# A nanobody against a SiaC family domain

The target was a SiaC family regulatory phosphoprotein domain-containing protein from the Bacteroidota/Chlorobiota group, possibly just one domain of it. The site was a mostly helical face mixing hydrophobic and charged side chains, and the binder was a 125-residue nanobody that reached it with all three CDR loops.

Target sequence: MEDLIIRGEKKTYFTPDVNFSASTGICTISGESYQEETFEFFNRLIAWLEEYIVKIRKPIEMNYKLTYFNTSSARAIQEMVIMLKKYKDQGGNVTINWYYVDEEDSTYEEAEDMQAQVGIRFNMIKMEGND

Starting nanobody: QVQLVESGGGSVQAGGSLRLSCVASGDTIFLRIMGWFRQAPGKEREGVAALLINLGITYYADSVKGRFTVSLDNAKNTVYLQMNSLKPEDTALYYCAADRAVFTDRLDPKNYDYWGQGTQVTVSA

Predicted starting complex, target first:
């Protein structure tokens, strides 16, 4: 299977950058997600994860570096997390890293809610600036 | 919020055929797997067949291989179970199940979150 690489857009819609590596299982989604066709976009990511789990079945490191996402994006991300939790529950090696700038950000609160609702822990990683 | 409705059950003599249908409705865009299960009186629910919706890969219990075929009509959100060469041992309540993730034991009922109410299949000698 091939890598999933999507360059994010910041025009009429904001779509995140995506880099999912088939050879390493290191998957990163970054930037902002504010878009009208949210499920079509995220279904590409979820389908890639499904194929990786079924055909490759090696460790997954999912890195969420999102600075903003709307409610529909939050639901789609939760579907990704549900898939990762079931993989982990069945012996899969899953690491979820959630990057945040400030604990008061809505993305931090969404991550805490997702952990509770899905029943899987993230590594919550505070981003530090290089001054 | 996924609803599953089975149909196509009935009575047939041994050697006959039946085709079960399961229509999925509601929030189906993220479903990844659908399966067929059965439960005879006094027995545990057991997996019969399963299908990965996106990848089209199918799985069968050994007891039904070569006799049963699971298939999908994506446009209708409908999975079918074609049951040929039916035996009295196939008599059971047949359930449709679905899930939003994939897993290794595709015929284990504990892995599925969504269930229909079942359709009866009776095979007489």
């Amino acid at each position: 299977m091939e890598d999933l690489i999507i360059r994010g857009e910041k025009k009429t819609y904001f779509t995140p950058d995506v880099n999912f590596s088939a050879s390493t299982g290191i998957c990163t989604i970054s930037g902002e997600s504010y878009q009208e066709e949210t499920f079509e976009f995220f279904n590409r990511l979820i389908a890639w994860l499904e194929e990786y789990i079924v055909k490759i079945r090696k460790p997954i490191e999912m890195n969420y570096k999102l600075t903003y996402f709307n409610t529909s994006s939050a639901r789609a991300i939760q579907e990704m997390v549900i898939m990762l939790k079931k993989y982990k529950d069945q012996g899969g090696n899953v690491t979820i890293n959630w990057y945040y700038v400030d604990e008061e950000d809505s993305t931090y609160e969404e991550a805490e809610d997702m952990q509770a609702q899905v029943g899987i822990r993230f590594n919550m990683i505070k981003m530090e600036g290089n001054d | 919020q996924v609803q599953l409705v089975e149909s196509g059950g009935g009575s047939v003599q041994a050697g006959g055929s039946l085709r079960l249908s399961c229509v999925a409705s509601g929030d189906t865009i993220f479903l990844r797997i659908m399966g067929w299960f059965r439960q005879a009186p006094g027995k545990e629910r057991e997996g019969v067949a399963a299908l990965l919706i996106n990848l089209g890969i199918t799985y069968y219990a050994d007891s039904v291989k070569g006799r049963f075929t699971v298939s999908l009509d994506n446009a209708k959100n409908t999975v079918y179970l074609q049951m040929n060469s039916l035996k009295p041992e196939d008599t059971a309540l047949y359930y449709c199940a679905a899930d939003r993730a994939v897993f290794t034991d595709r015929l284990d009922p504990k892995n599925y979150d969504y269930w229909g109410q079942g359709t009866q299949v009776t095979v007489s000698a």

Numbering runs sequentially along each chain and follows no antibody scheme. Nothing was measured in a lab: the structures and the effect of every swap were computed.

## The CDR3 and CDR1 margins

Under R106→A, the interface was predicted to become much stronger. In CDR3, the arginine had only grazed target V54, and the alanine made no lasting contact, so no new interaction explained the gain. Perhaps a long, positive side chain was a burden beside a hydrophobic residue, with no acidic partner to repay it. This variant became the best design so far.

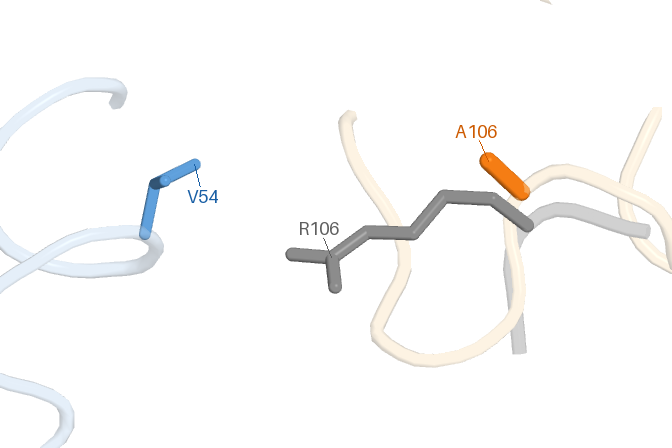
R106→A beside target V54, with the old side chain in gray, the new one in orange and target residues in blue. These views use one predicted model apiece and draw its polar contacts as dashes; the discussion ignores those that don't recur across predictions.

With I29→V, the modelled interaction was essentially unaffected. Both side chains at this CDR1 position rested against target F39, so the methyl group that valine lacks apparently contributed little. Isoleucine stayed.

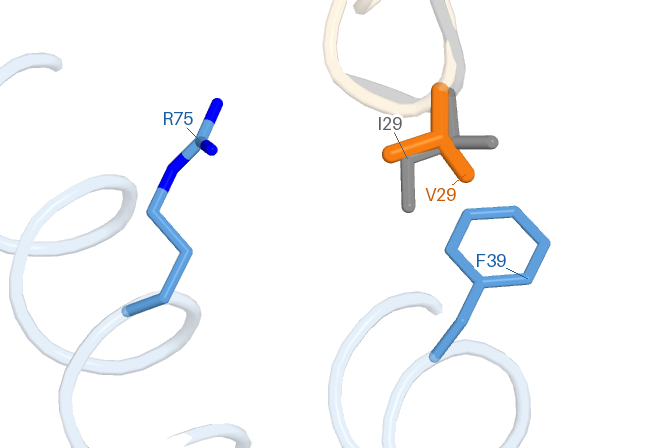
I29→V with target F39 and R75.

## The charged contacts at target E50 and K86

The R32→Y variant was predicted to bind far less tightly than the best design so far. In CDR1, R32 hydrogen-bonded to target N43, lay against I46, E50 and M83, and formed a salt bridge with E50. Tyrosine kept the hydrogen bond and the packing but could not supply the charge. Binder F30 also lost touch with target I46, while binder N54 gained a hydrogen bond to E50. The missing salt bridge seemed the likeliest cost, and arginine was retained.

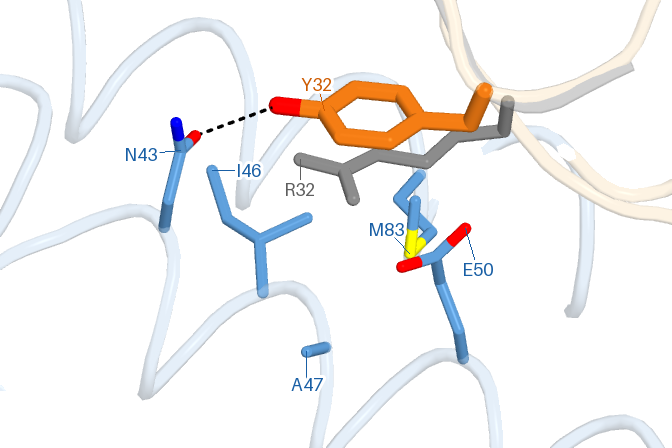
R32→Y among target N43, I46, A47, E50 and M83.

When D113→A was introduced, predicted binding declined. This CDR3 aspartate had formed a salt bridge with target K86, whereas alanine made no persistent contact. Binder F103 now leaned on K86 and binder N111 made a backbone hydrogen bond with it, but these apparently did not make up for removing the acid. The swap was dropped.

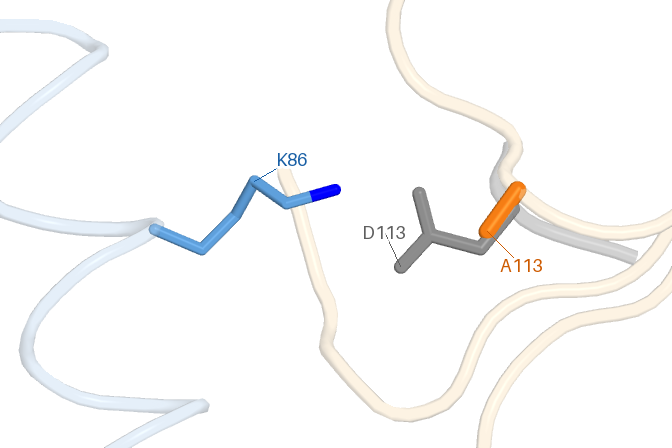
D113→A beside target K86.

With D113→E, the nanobody was expected to bind about as tightly as the best design so far. Yet glutamate did not hold the salt bridge either. The same F103 and N111 contacts with target K86 appeared, and F103 came away from target Q90. The contacts alone did not separate this result from alanine's; a negative charge near the lysine may have been enough without a fixed pairing. Aspartate remained in place.

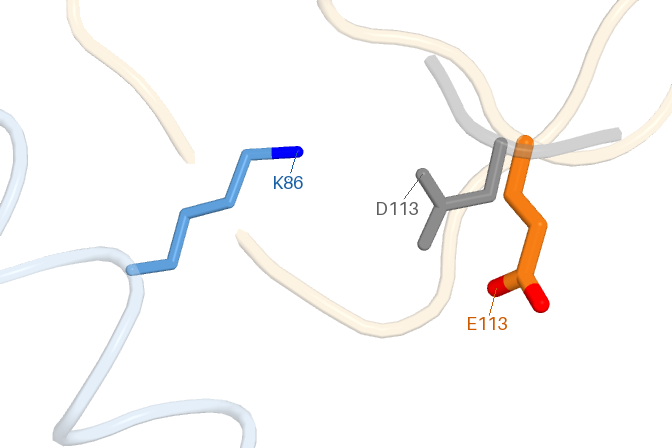
D113→E beside target K86.

R32→H weakened predicted binding sharply. Histidine still packed against target I46, E50 and M83, but it offered E50 only a hydrogen bond and lost the one to N43. Binder F30 traded target I46 and A76 for R75, and binder N54 again bonded to E50. Histidine is shorter than arginine and mostly neutral, so together with tyrosine it suggested that this site needed a positive charge with reach, perhaps also to keep F30 seated. R32 was kept.

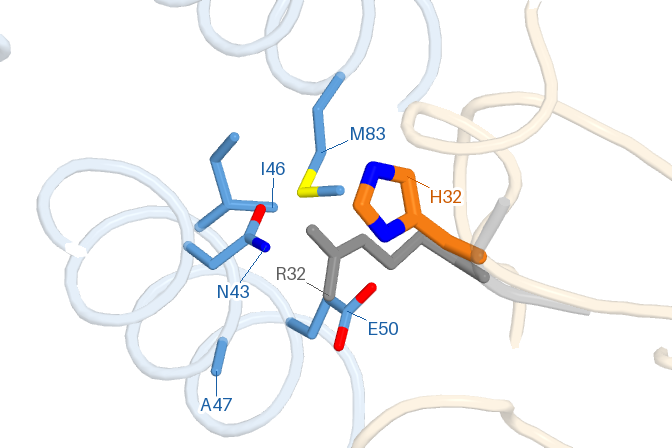
R32→H among target N43, I46, A47, E50 and M83.

Under D113→N, the modelled interface became weaker. Asparagine has nearly the shape of aspartate without the charge, and it only brushed target K86, although the F103 and N111 contacts with that lysine returned. Both neutral replacements had now lost ground while the acidic one had not, which pointed to charge as what mattered here. The design kept D113.

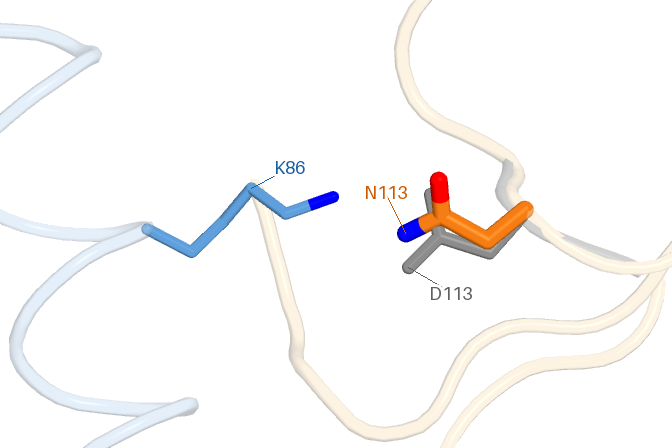
D113→N beside target K86.

## The hydrophobic patches at target F39 and V54

In the I29→F variant, the predicted interaction was strongly favoured. Where isoleucine had reached only target F39, phenylalanine spread across F39, E40 and N43, and the neighbouring binder F30 added packing against target R75. Trimming this position to valine had changed little, so the benefit probably came from a broad ring covering surface that neither aliphatic side chain reached. F29 joined A106 in the best design so far.

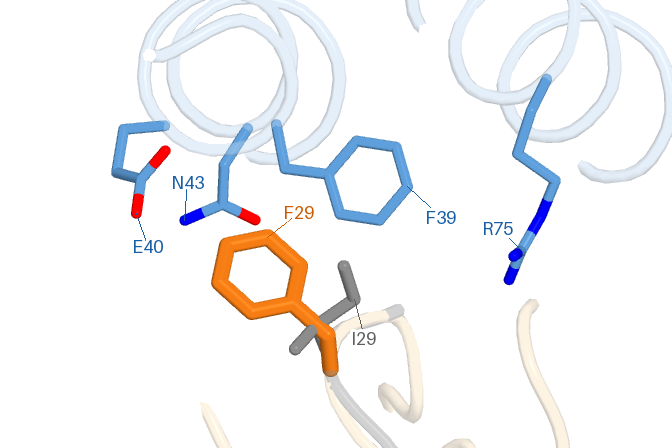
I29→F with target F39, E40, N43 and R75.

The I57→V variant was computed to bind about as tightly as that design. Binder I57, in CDR2, made only glancing contact with target V54, and valine made none that lasted. There was apparently little to lose, and the swap was not carried forward.

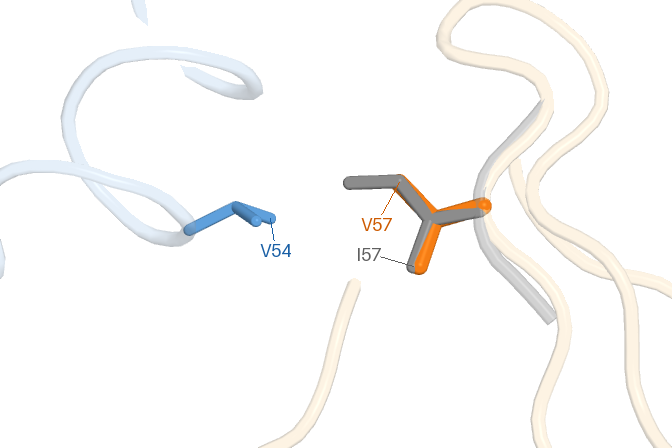
Binder I57→V near target V54.

When L52→F was introduced, predicted binding fell. Leucine and phenylalanine both packed against target V54 from CDR2, so the contacts did not account for the drop. Unlike at position 29, the ring found no additional partners, and it may have fitted the space less comfortably. Leucine stayed.

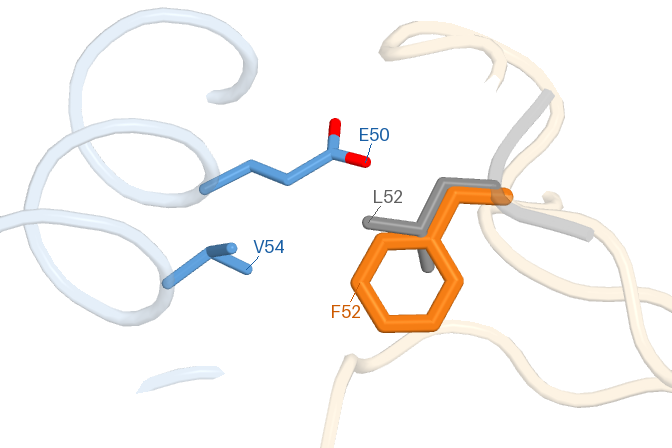
L52→F with target E50 and V54.

## CDR3 against target R57 and Q90

With T104→Y, modelled binding was about the same. Threonine had hydrogen-bonded to target R57, a loop residue, and made a backbone hydrogen bond with Q90. Tyrosine kept the backbone bond and replaced the other with packing against target R57, Y87 and Q90, while binder V102 gained its own backbone bond with Q90. The added packing may simply have offset the lost polar contact, and the swap was not adopted.

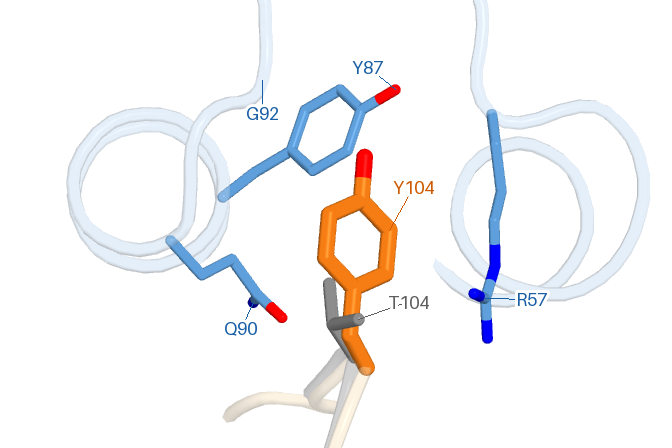
T104→Y with target R57, Y87, Q90 and G92.

T104→Q left predicted binding much as it was. Glutamine lay against target R57 instead of hydrogen-bonding to it, and binder N54 picked up a bond to target E50. All three residues tried here preserved the backbone bond with Q90, suggesting that the path of the loop mattered more than the side chain. Threonine remained.

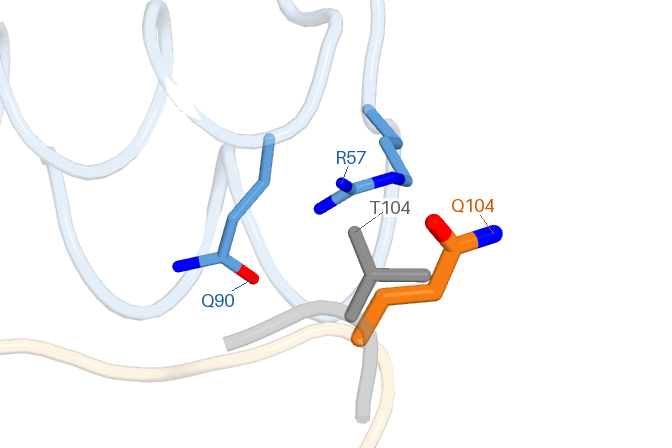
T104→Q with target R57 and Q90.

Under F103→L, the interface was predicted to weaken. The phenylalanine ring had packed against target Q90, which the smaller leucine scarcely reached. Binder T104 gained a hydrogen bond to Q90 but lost the one to target R57, and the salt bridge between binder R32 and target E50 disappeared too. The ring may therefore have helped seat the nanobody beyond its own contact, and it was retained.

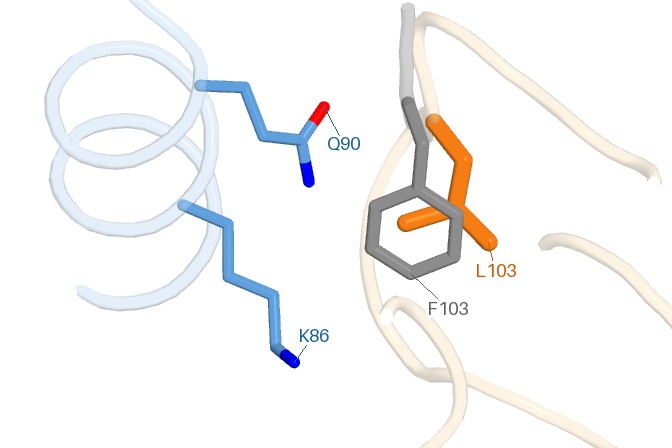
F103→L with target K86 and Q90.

## CDR2 around target V54

In the I57→L variant, the computed interaction was effectively unchanged. Leucine skimmed target V54 just as isoleucine had. Along with the valine result, this suggested a peripheral position indifferent to which of these aliphatic side chains it carried. Isoleucine stayed.

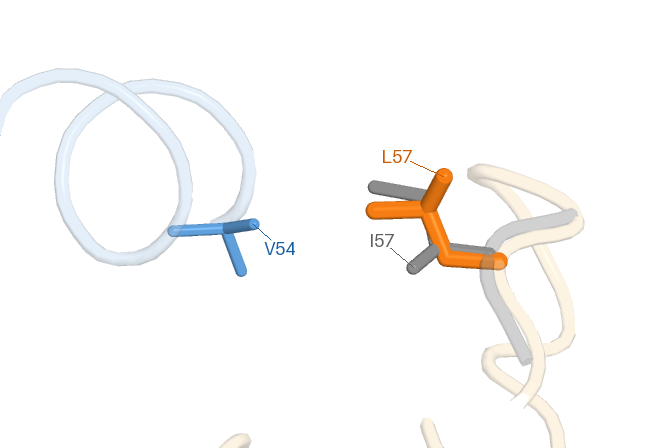
Binder I57→L near target V54.

The L55→V variant was predicted to bind far more loosely than the best design so far. Leucine had lain across target E50, E51 and V54, whereas valine held none of them, and new packing between binder R100 and target E79 did not compensate. Valine is shorter and branches next to the backbone, so it probably could not reach the helix. The swap was rejected.

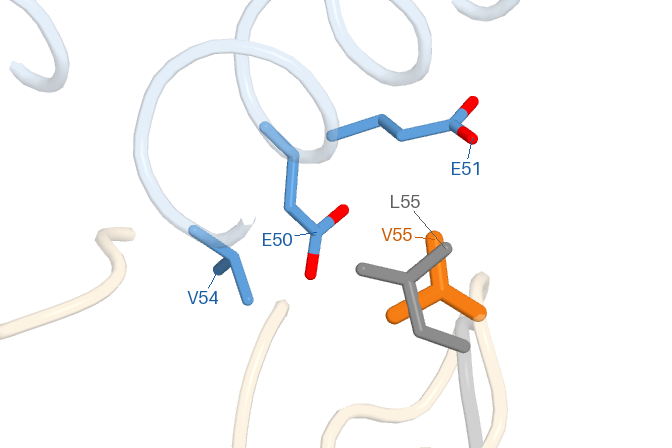
L55→V with target E50, E51 and V54.

## What this target wants from a binder

The best design overall carried R106→A + I29→F. It was predicted to bind far better than the starting nanobody, with a confidently modelled interface.

Final nanobody: QVQLVESGGGSVQAGGSLRLSCVASGDTFFLRIMGWFRQAPGKEREGVAALLINLGITYYADSVKGRFTVSLDNAKNTVYLQMNSLKPEDTALYYCAADRAVFTDALDPKNYDYWGQGTQVTVSA

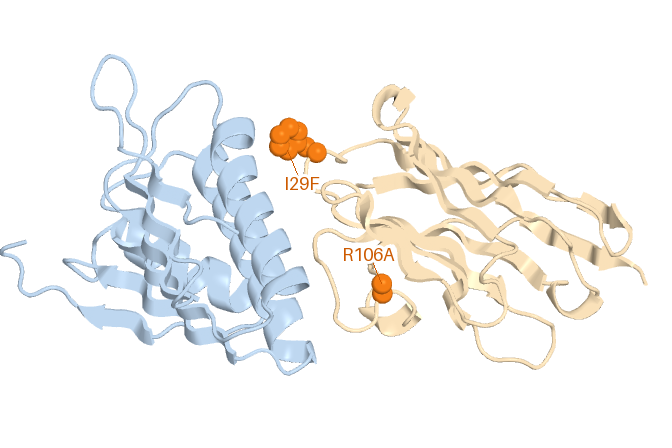
The whole final complex, with the target in pale blue, the binder in pale orange and the side chains that differ from the start as orange spheres.

The predictions favoured an aromatic ring at binder position 29 over target F39, E40 and N43, and another at 103 against Q90. They favoured arginine at 32 to pair with target E50, either acid at 113 near K86, leucines at 52 and 55 around V54, and a small alanine at 106. Binder F30, V102 and the salt bridges from D27, D99 and R100 to target R75, K86 and R100's partner E79 also lined the interface, though none was varied. Binder positions 57 and 104 tolerated the swaps tried.

The models argued against removing the charge at 32 or 113, shrinking 55 or 103, putting a ring at 52, or keeping arginine at 106. Extra bulk paid off in the predictions only beside target F39, and more contacts did not by themselves mean a better design.